Researcher: The target is a haem-binding uptake protein of the Tiki superfamily, with a ChaN domain, from Pseudomonadota: MKTPFLIIIALALPLAHAEPTGTIYQTATGQTLTPVQLAEQLKQADIVLIGEEHDNPQHHATQQWLLEHTNRHTGSTILEMLAPEQQQPINEVQTWFHQGGKSGMRSLAGKINWNMTWDWSQYQNVMRTLLTQTPAIVSGSPSRSELAANQNFAPQGKFASQAKVQTALSQIISNHHGGGNMVAMQQYKDFRMAQALLQSPKPAWLIAGNIHASKQLGVPLFLQDAGFSGSLKVLLLSSKDNEIDKQHADYIWLF

The starting design is a 65-residue minibinder: NEELEALFSRVFMRYLSSDDDASGDDGDDDAGNFFFIRLFRLEGVDVDADSKRLVRELKRFFRKV

Predicted starting complex, target first:
């Protein structure tokens, strides 16, 4: 009788990111999903939109978990938080990381030309995960000058131009005073993010605010107007203070 | 408050026309907060004692768009 000698090699692995809490609803059926079941369904789509409340750290941790758990080897991730000014620095840092480069978290913001109107502390973990992975990282937003040049943008397609969409966006934005057309600039951002999704390698994922990701109000309308025929899945991240109606998404993750 | 929303809209339009670089040097969110405070001052707003709350509300407004 031979007793096999088991060599147990203890590897010093980093602690795994904790599985997110909350409840995941599949809107078509009203059934709940586990985080792993959701991740498996999202992996099947050509385009995935992941909404957020921008100041919710649970939402950012959930996005990080989804990116790490799915670990796509191809495709792209488009971010609302990124504009053309970040594109070349991000490409350089991502290449540098794959060549064995290392950066501290605080200095990473400067290396990628991070836009400080977005809190780095909220996005630093998602950004490091993306820079470590292989999918392309793509700017979703226009530059400031591009957005200003399009402050009178009028959507030309059947779905995004609906009066009910513009009325709903106006009520959300509270477009009472000041200069510019906030609804037009909102829809221009949606149009640009839709173009980025269409032009980027698949599977293409967008991270954006919940209204931008909404099937009723945002980027999905512009994808429909462009004639996108692949599979689209929309996940919105909610909170008990801001419940989301089922028609806005394919999945709602309530925290 | 309509007056506050009108102010935030004017600050947003000034942001779009600004050539001030909003990039982070060392990943400190205070640098972003100072950028917002500078935008308020261009609109004639005193941002001393209440600056943290006002900046937080302005960020929420910016993120609606």
């Amino acid at each position: 009788m031979k007793t096999p000698f088991l060599i147990i090699i203890a590897l010093a692995l980093p602690l795994a990111h904790a599985e997110p809490t909350g409840t995941i609803y599949q809107t078509a059926t009203g059934q709940t999903l586990t985080p792993v079941q959701l991740a498996e369904q999202l992996k099947q789509a050509d385009i995935v939109l992941i909404g957020e409340e921008h100041d919710n750290p649970q939402h950012h941790a959930t996005q990080q978990w989804l990116l790490e758990h799915t670990n796509r080897h191809t495709g792209s991730t488009i971010l609302e938080m990124l504009a053309p000014e970040q594109q070349q620095p991000i490409n350089e840092v991502q290449t540098w990381f794959h060549q064995g480069g290392k950066s501290g978290m605080r200095s990473l913001a400067g290396k990628i030309n991070w836009n400080m109107t977005w809190d780095w502390s909220q996005y630093q973990n998602v950004m490091r995960t993306l820079l470590t992975q292989t999918p392309a990282i793509v700017s979703g937003s226009p530059s400031r000058s591009e957005l200003a040049a399009n402050q009178n943008f009028a959507p030309q397609g059947k779905f995004a131009s609906q009066a009910k969409v513009q009325t709903a966006l106006s009520q959300i934005i509270s477009n009472h005073h000041g200069g510019g057309n906030m609804v037009a600039m909102q829809q221009y951002k949606d149009f640009r993010m839709a173009q980025a999704l269409l032009q980027s390698p698949k599977p293409a994922w967008l991270i954006a605010g919940n209204i931008h990701a909404s099937k009723q109000l945002g980027v999905p309308l512009f994808l429909q107007d462009a004639g996108f025929s692949g599979s689209l899945k929309v996940l919105l991240l909610s909170s008990k203070d801001n419940e989301i109606d089922k028609q806005h998404a394919d999945y709602i993750w309530l925290f | 408050n309509e007056e506050l929303e009108a102010l935030f809209s004017r600050v947003f339009m000034r942001y779009l026309s600004s050539d001030d670089d909003a990039s982070g040097d060392d990943g400190d969110d205070d640098a972003g907060n100072f950028f917002f405070i500078r935008l308020f001052r261009l609109e004639g707003v005193d941002v001393d004692a209440d600056s943290k709350r006002l900046v937080r509300e302005l960020k929420r407004f910016f993120r609606k768009v």

How does it sit?

Modeller: Every structure and outcome here is a model's prediction, with no binding measurements behind it. The binder's first helix lays Phe12 and Leu16 against a hydrophobic patch formed by the target's Leu147, Ala148, Met182 and Met185. A long acidic loop then runs past the target's Arg144, Met116 and Arg106. The second and third helices meet the target's loop around Thr117 and Asp119. Mutations are all in the binder, and each design is compared with the reference, the best so far.

Researcher: Is predicted binding better with alanine in place of Gly24, or not?

Modeller: Better, yes, and this becomes the reference. The loop glycine's backbone hydrogen bond to the target's Gly110 goes, and alanine only grazes Gly110 and Met116. But the binder's Asp26 now packs against the target's Arg106, and Asp28 gains a salt bridge to it. Alanine may restrict the loop to a shape that presents these acids well.

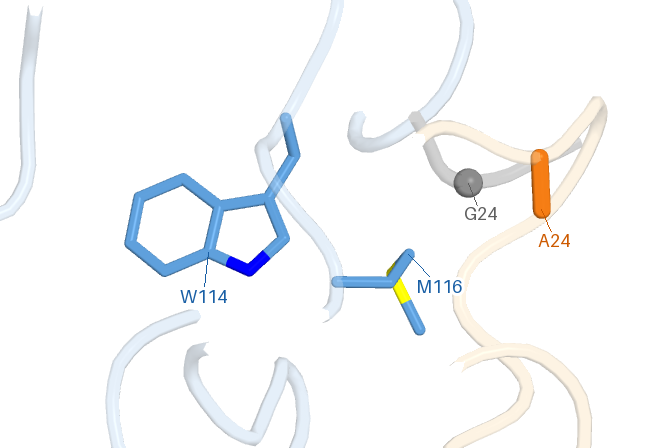
Alanine in place of Gly24 near the target's Trp114 and Met116, with the old side chain gray, the new one orange and target residues blue. Dashes in these pictures mark polar contacts in a single prediction; the description keeps to bonds found in a majority of the models.

Researcher: Is modelled binding worse or better with valine in place of Ala6, isoleucine in place of Ala24 and glycine in place of Asp26?

Modeller: Much worse. Val6, in the first helix, only brushes the target's His177, and Ile24 packs on its Met116. Gly26 has no side chain to pair with the target's Arg106, and Asp28 loses its salt bridge too. Losing that charge pairing is a plausible cause, though the mutations aren't separated.

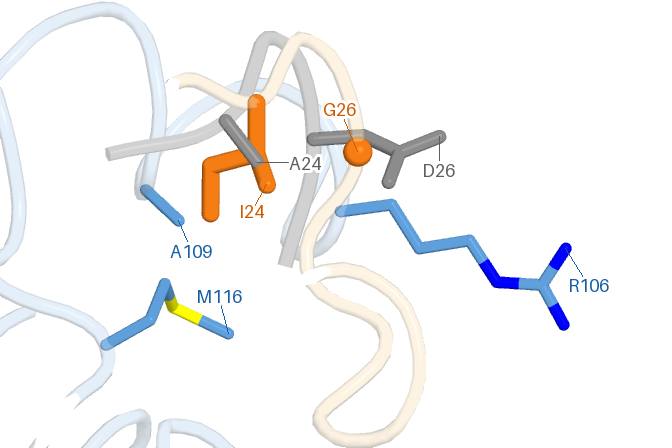
Isoleucine in place of Ala24 and glycine in place of Asp26, with the target's Arg106, Ala109 and Met116.

Researcher: Is binding predicted to be lost with threonine in place of Ser23?

Modeller: No, it's preserved at about the same level, so the reference stays. This loop serine lightly touches the target's Asn113, Trp114 and Met116. Threonine packs on Asn113, so its extra methyl seems to fit without adding much.

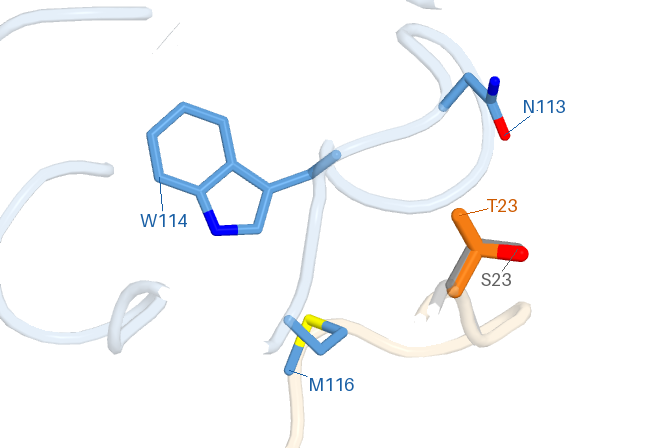
Threonine in place of Ser23, with the target's Asn113, Trp114 and Met116.

Researcher: Does asparagine in place of Lys59 sacrifice predicted binding strength?

Modeller: Yes, a great deal. Lysine reaches from the third helix to form a salt bridge with the target's Asp119. Asparagine is shorter and neutral, and the model can no longer place the binder reliably. That suggests reach or positive charge matters here.

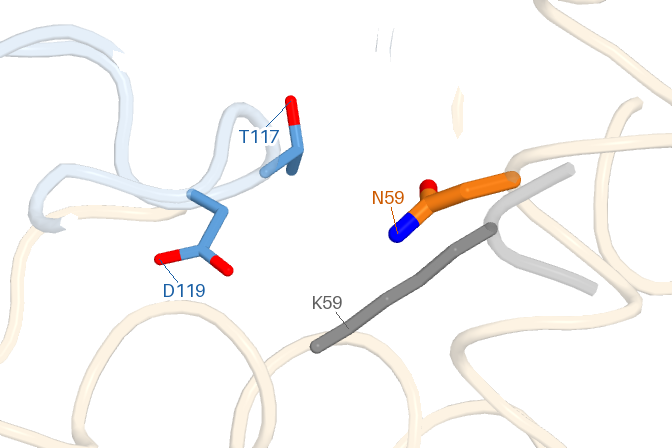
Asparagine in place of Lys59, with the target's Thr117 and Asp119.

Researcher: Is computed binding better with aspartate in place of Glu2, serine in place of Ala24 and aspartate in place of Gly32, or not?

Modeller: It's worse. Position 2 stays at the fringe. Ser24 gains a backbone hydrogen bond with the target's Trp114, and Asp32, in the second helix, packs on its Met116. Meanwhile Asp26 stops packing on the target's Arg106, and Gly27 loses its backbone bond to it. The loop may be trading a useful grip for a poorer one, but no single mutation can be blamed.

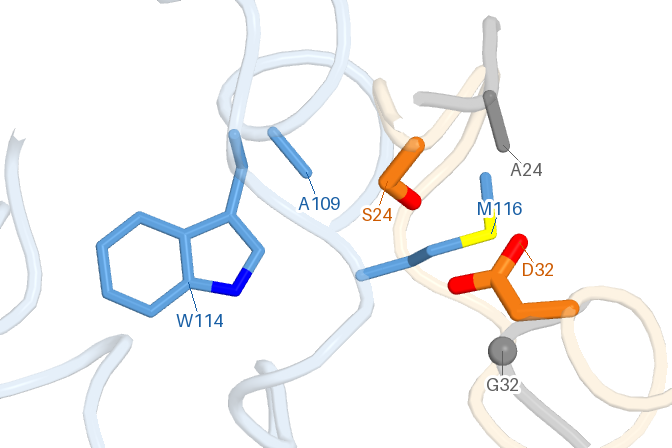
Serine in place of Ala24 and aspartate in place of Gly32, with the target's Ala109, Trp114 and Met116.

Researcher: Is predicted binding worse or better with valine in place of Leu16, lysine in place of Arg63 and arginine in place of Lys64?

Modeller: Worse. Leu16 packs on the target's Arg144, Leu147, Ala148 and Met185, while the shorter valine reaches only Leu147 and Ala148. In the third helix, Lys63 still lies against the target's His54 and Trp118 but lacks arginine's hydrogen bond to the Thr117 backbone. Position 64 remains peripheral. Either loss could contribute.

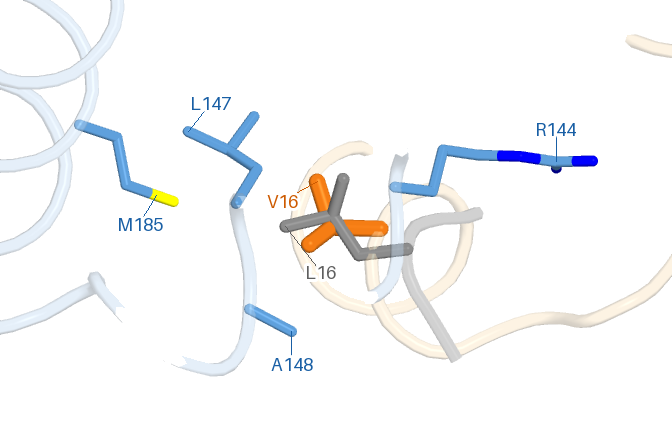
Valine in place of Leu16, with the target's Arg144, Leu147, Ala148 and Met185.

Researcher: Is modelled binding lost with threonine in place of Leu16?

Modeller: Yes, it declines sharply, and no dependable bound arrangement emerges. Threonine is shaped like valine but brings a hydroxyl to a largely hydrophobic patch. I infer that this site wants both leucine's length and its nonpolar surface.

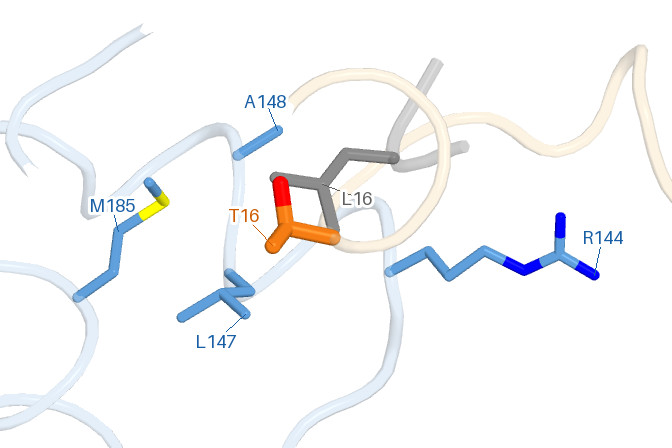
Threonine in place of Leu16, overlaid on the reference pose, with the target's Arg144, Leu147, Ala148 and Met185.

Researcher: Does leucine in place of Phe61 sacrifice computed binding strength?

Modeller: Yes, heavily. Phenylalanine packs from the third helix onto the target's Met182, whereas leucine makes no lasting contact with the target. Methionine sits well against aromatic rings, and leucine probably falls short of it.

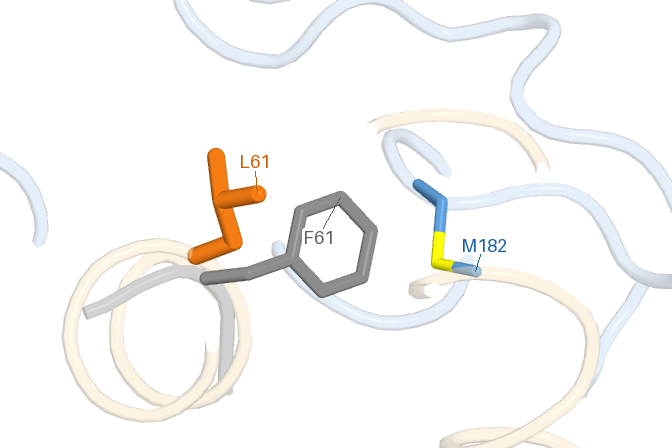
Leucine in place of Phe61, with the target's Met182.

Researcher: Is predicted binding better with arginine in place of Glu2, or not?

Modeller: Not better; essentially unchanged, and it isn't kept. At the start of the first helix, glutamate skims the target's His177, and arginine skims His176 and His177. Charge seems to matter little this far out.

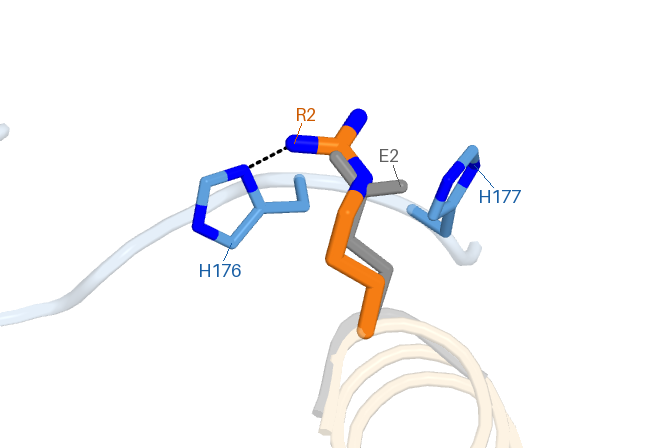
Arginine in place of Glu2, with the target's His176 and His177.

Researcher: Is modelled binding worse or better with threonine in place of Val11, glycine in place of Ala22 and aspartate in place of Gly27?

Modeller: Far worse, and the binder's position becomes uncertain. Val11, in the first helix, has no consistent target contact. Ala22 and Gly27 make backbone hydrogen bonds with the target's Met116 and Arg106 respectively. Adding or removing glycine changes the shapes a loop can adopt, which may disrupt those bonds, though this design can't single out a cause.

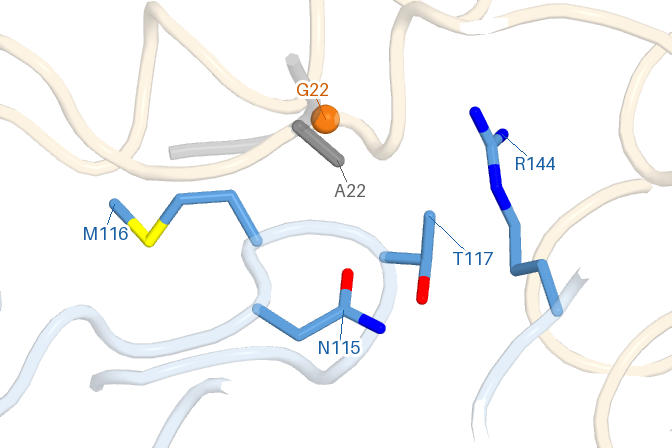
Glycine in place of Ala22, with the target's Asn115, Met116, Thr117 and Arg144.

Researcher: Is binding predicted to be lost with proline in place of Asp21?

Modeller: No, it's gained, and this is the new reference. The aspartate only grazes the target's Arg144, while proline's backbone hydrogen-bonds to it. The binder's Arg10 and Phe12 also gain packing on the target's Gly178 and Leu147 respectively. Proline's ring may hold the loop so that its carbonyl faces the arginine.

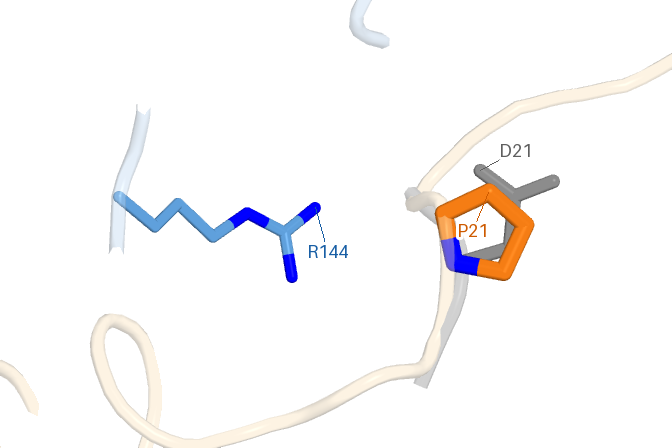
Proline in place of Asp21, with the target's Arg144.

Researcher: Does the combination of glutamate in place of Asp20, tyrosine in place of Phe36 and serine in place of Lys64 sacrifice predicted strength?

Modeller: No, strength improves, and all three carry forward in the reference. Glu20 keeps the backbone bond to the target's Arg144, and Ser64 stays marginal. In the second helix, Phe36 only packs on the target's Thr117, but tyrosine hydrogen-bonds to both its side chain and backbone. The binder's Ser23 and Lys59 also gain hydrogen bonds, to the target's Asn113 and Met116 backbone, while the first helix loses some packing. The new hydroxyl is an appealing explanation, but it isn't tested alone.

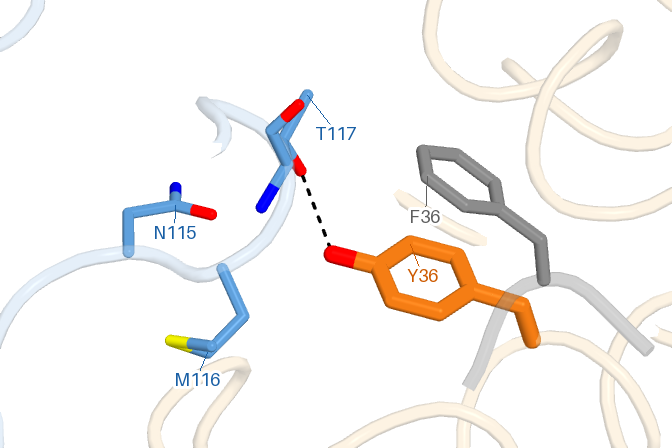
Tyrosine in place of Phe36, with the target's Asn115, Met116 and Thr117.

Researcher: Is computed binding better with glutamate in place of Lys59, or not?

Modeller: It's much worse. Lysine bonds to the target's Met116 backbone, packs on Thr117 and pairs with Asp119. Glutamate gives that up and sets a negative charge beside Asp119, which probably repels it. The binder's Asp26 and Gly27 also lose their bonds to the target's Arg106.

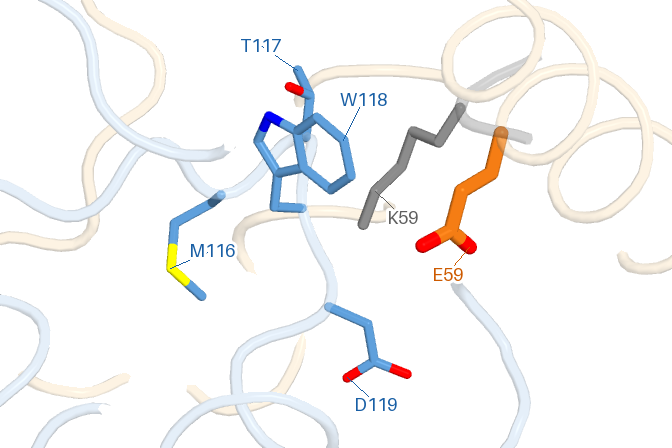
Glutamate in place of Lys59, with the target's Met116, Thr117, Trp118 and Asp119.

Researcher: Is predicted binding worse or better with glycine in place of Ala22 on its own?

Modeller: Far worse. The backbone bond to the target's Met116 disappears, and further along the loop Asp26 and Gly27 let go of the target's Arg106. Glycine has the atoms to make the same backbone bond, so its extra flexibility is the likely problem. This mutation could be enough to explain the earlier triple's result.

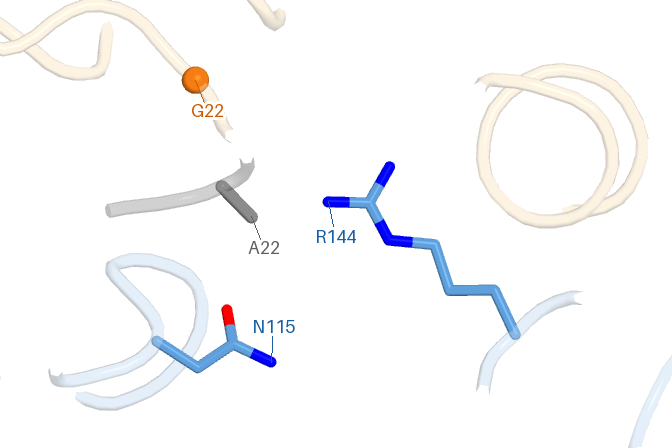
Glycine in place of Ala22, with the target's Asn115 and Arg144.

Researcher: Is modelled binding lost with tyrosine in place of Phe12?

Modeller: No, it's roughly preserved, and the reference stands. Either ring packs on the target's Met182 and Met185, so the hydroxyl seems tolerated. The first helix gains a little packing elsewhere, while Lys59 loses its salt bridge to the target's Asp119, which hints that the bridge isn't all that lysine offers.

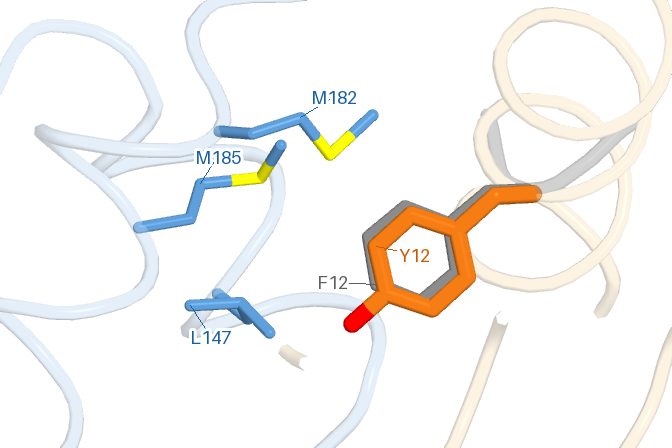
Tyrosine in place of Phe12, with the target's Leu147, Met182 and Met185.

Researcher: Does glutamine in place of Asp29 sacrifice predicted binding strength?

Modeller: Yes, by a wide margin. This loop aspartate sits near the target's Asp119, a like charge, but hydrogen-bonds to the Trp120 backbone and to Ser121's backbone and side chain. Glutamine bonds to Asp119 and the Met116 and Trp120 backbones, but loses Ser121. The binder's Tyr15, Tyr36 and Lys59 each lose hydrogen bonding too. The short carboxylate's fit apparently outweighs any repulsion.

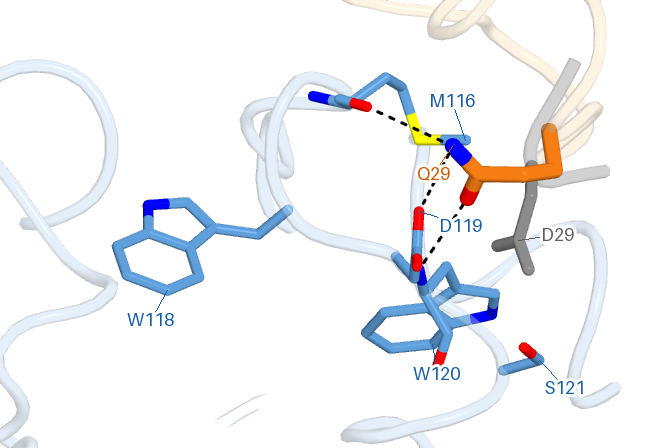
Glutamine in place of Asp29, with the target's Met116, Trp118, Asp119, Trp120 and Ser121.

Researcher: Is computed binding better with leucine in place of each of Phe12, Ala24 and Arg63, or not?

Modeller: It's far worse, with no trustworthy placement of the binder. Position 12 gives up the ring that lies on the target's methionines, and position 24 adds bulk to the loop. Leu63 can't make arginine's side-chain hydrogen bond to the target's Thr117 backbone. Any of these might be responsible.

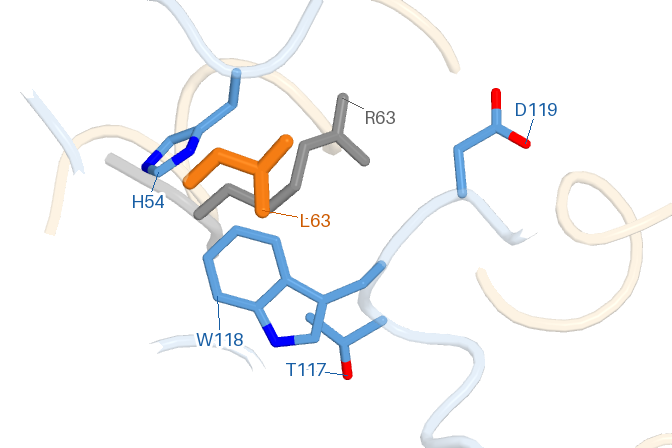
Leucine in place of Arg63, with the target's His54, Thr117, Trp118 and Asp119.

Researcher: Is predicted binding worse or better with serine in place of Arg10?

Modeller: Neither; it's about the same, and the reference stays. This first-helix arginine now only brushes the target's Gly178, and serine makes no regular contact, so there seems little to lose.

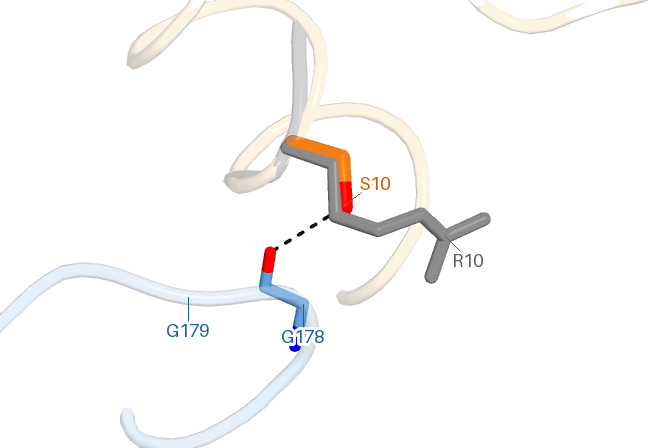
Serine in place of Arg10, with the target's Gly178 and Gly179.

Researcher: Which design is best overall?

Modeller: The one carrying Glu20, Pro21, Ala24, Tyr36 and Ser64. It is predicted to bind far better than the start, with a confidently modelled interface. Its sequence is: NEELEALFSRVFMRYLSSDEPASADDGDDDAGNFFYIRLFRLEGVDVDADSKRLVRELKRFFRSV

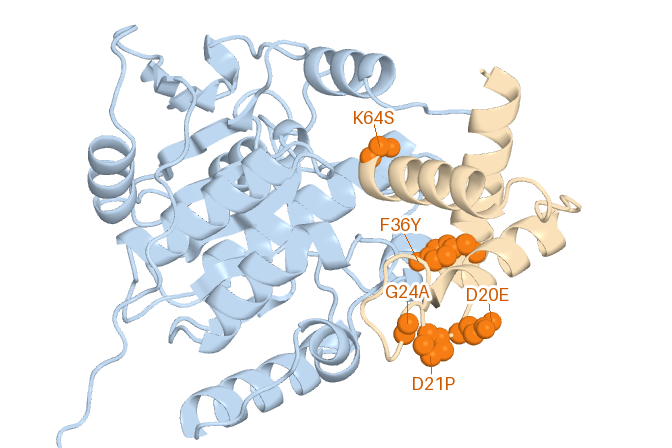
The whole complex, with the target pale blue, the binder pale orange and side chains that differ from the start as orange spheres.

Researcher: So what does this target want from a binder?

Modeller: On the target's hydrophobic patch, the predictions favor leucine at binder position 16 and phenylalanine at 61, with either aromatic ring tried at 12. Along the target's stretch from Met116 to Ser121, they favor precisely placed polar groups: Asp29, Lys59 and, on evidence from combined mutations only, Tyr36 and Arg63. In the binder's loop they favor Pro21, Ala22 and Ala24, which probably steady the backbone against the target's Arg144 and Met116 and turn Asp26 and Asp28 toward its Arg106. Positions 2, 10 and 23 tolerate the substitutions tried.

The predictions argue against a shorter, polar side chain at 16, leucine at 61, a neutral or acidic one at 59, glycine at 22, and giving up Asp29 just because it lies near another acid.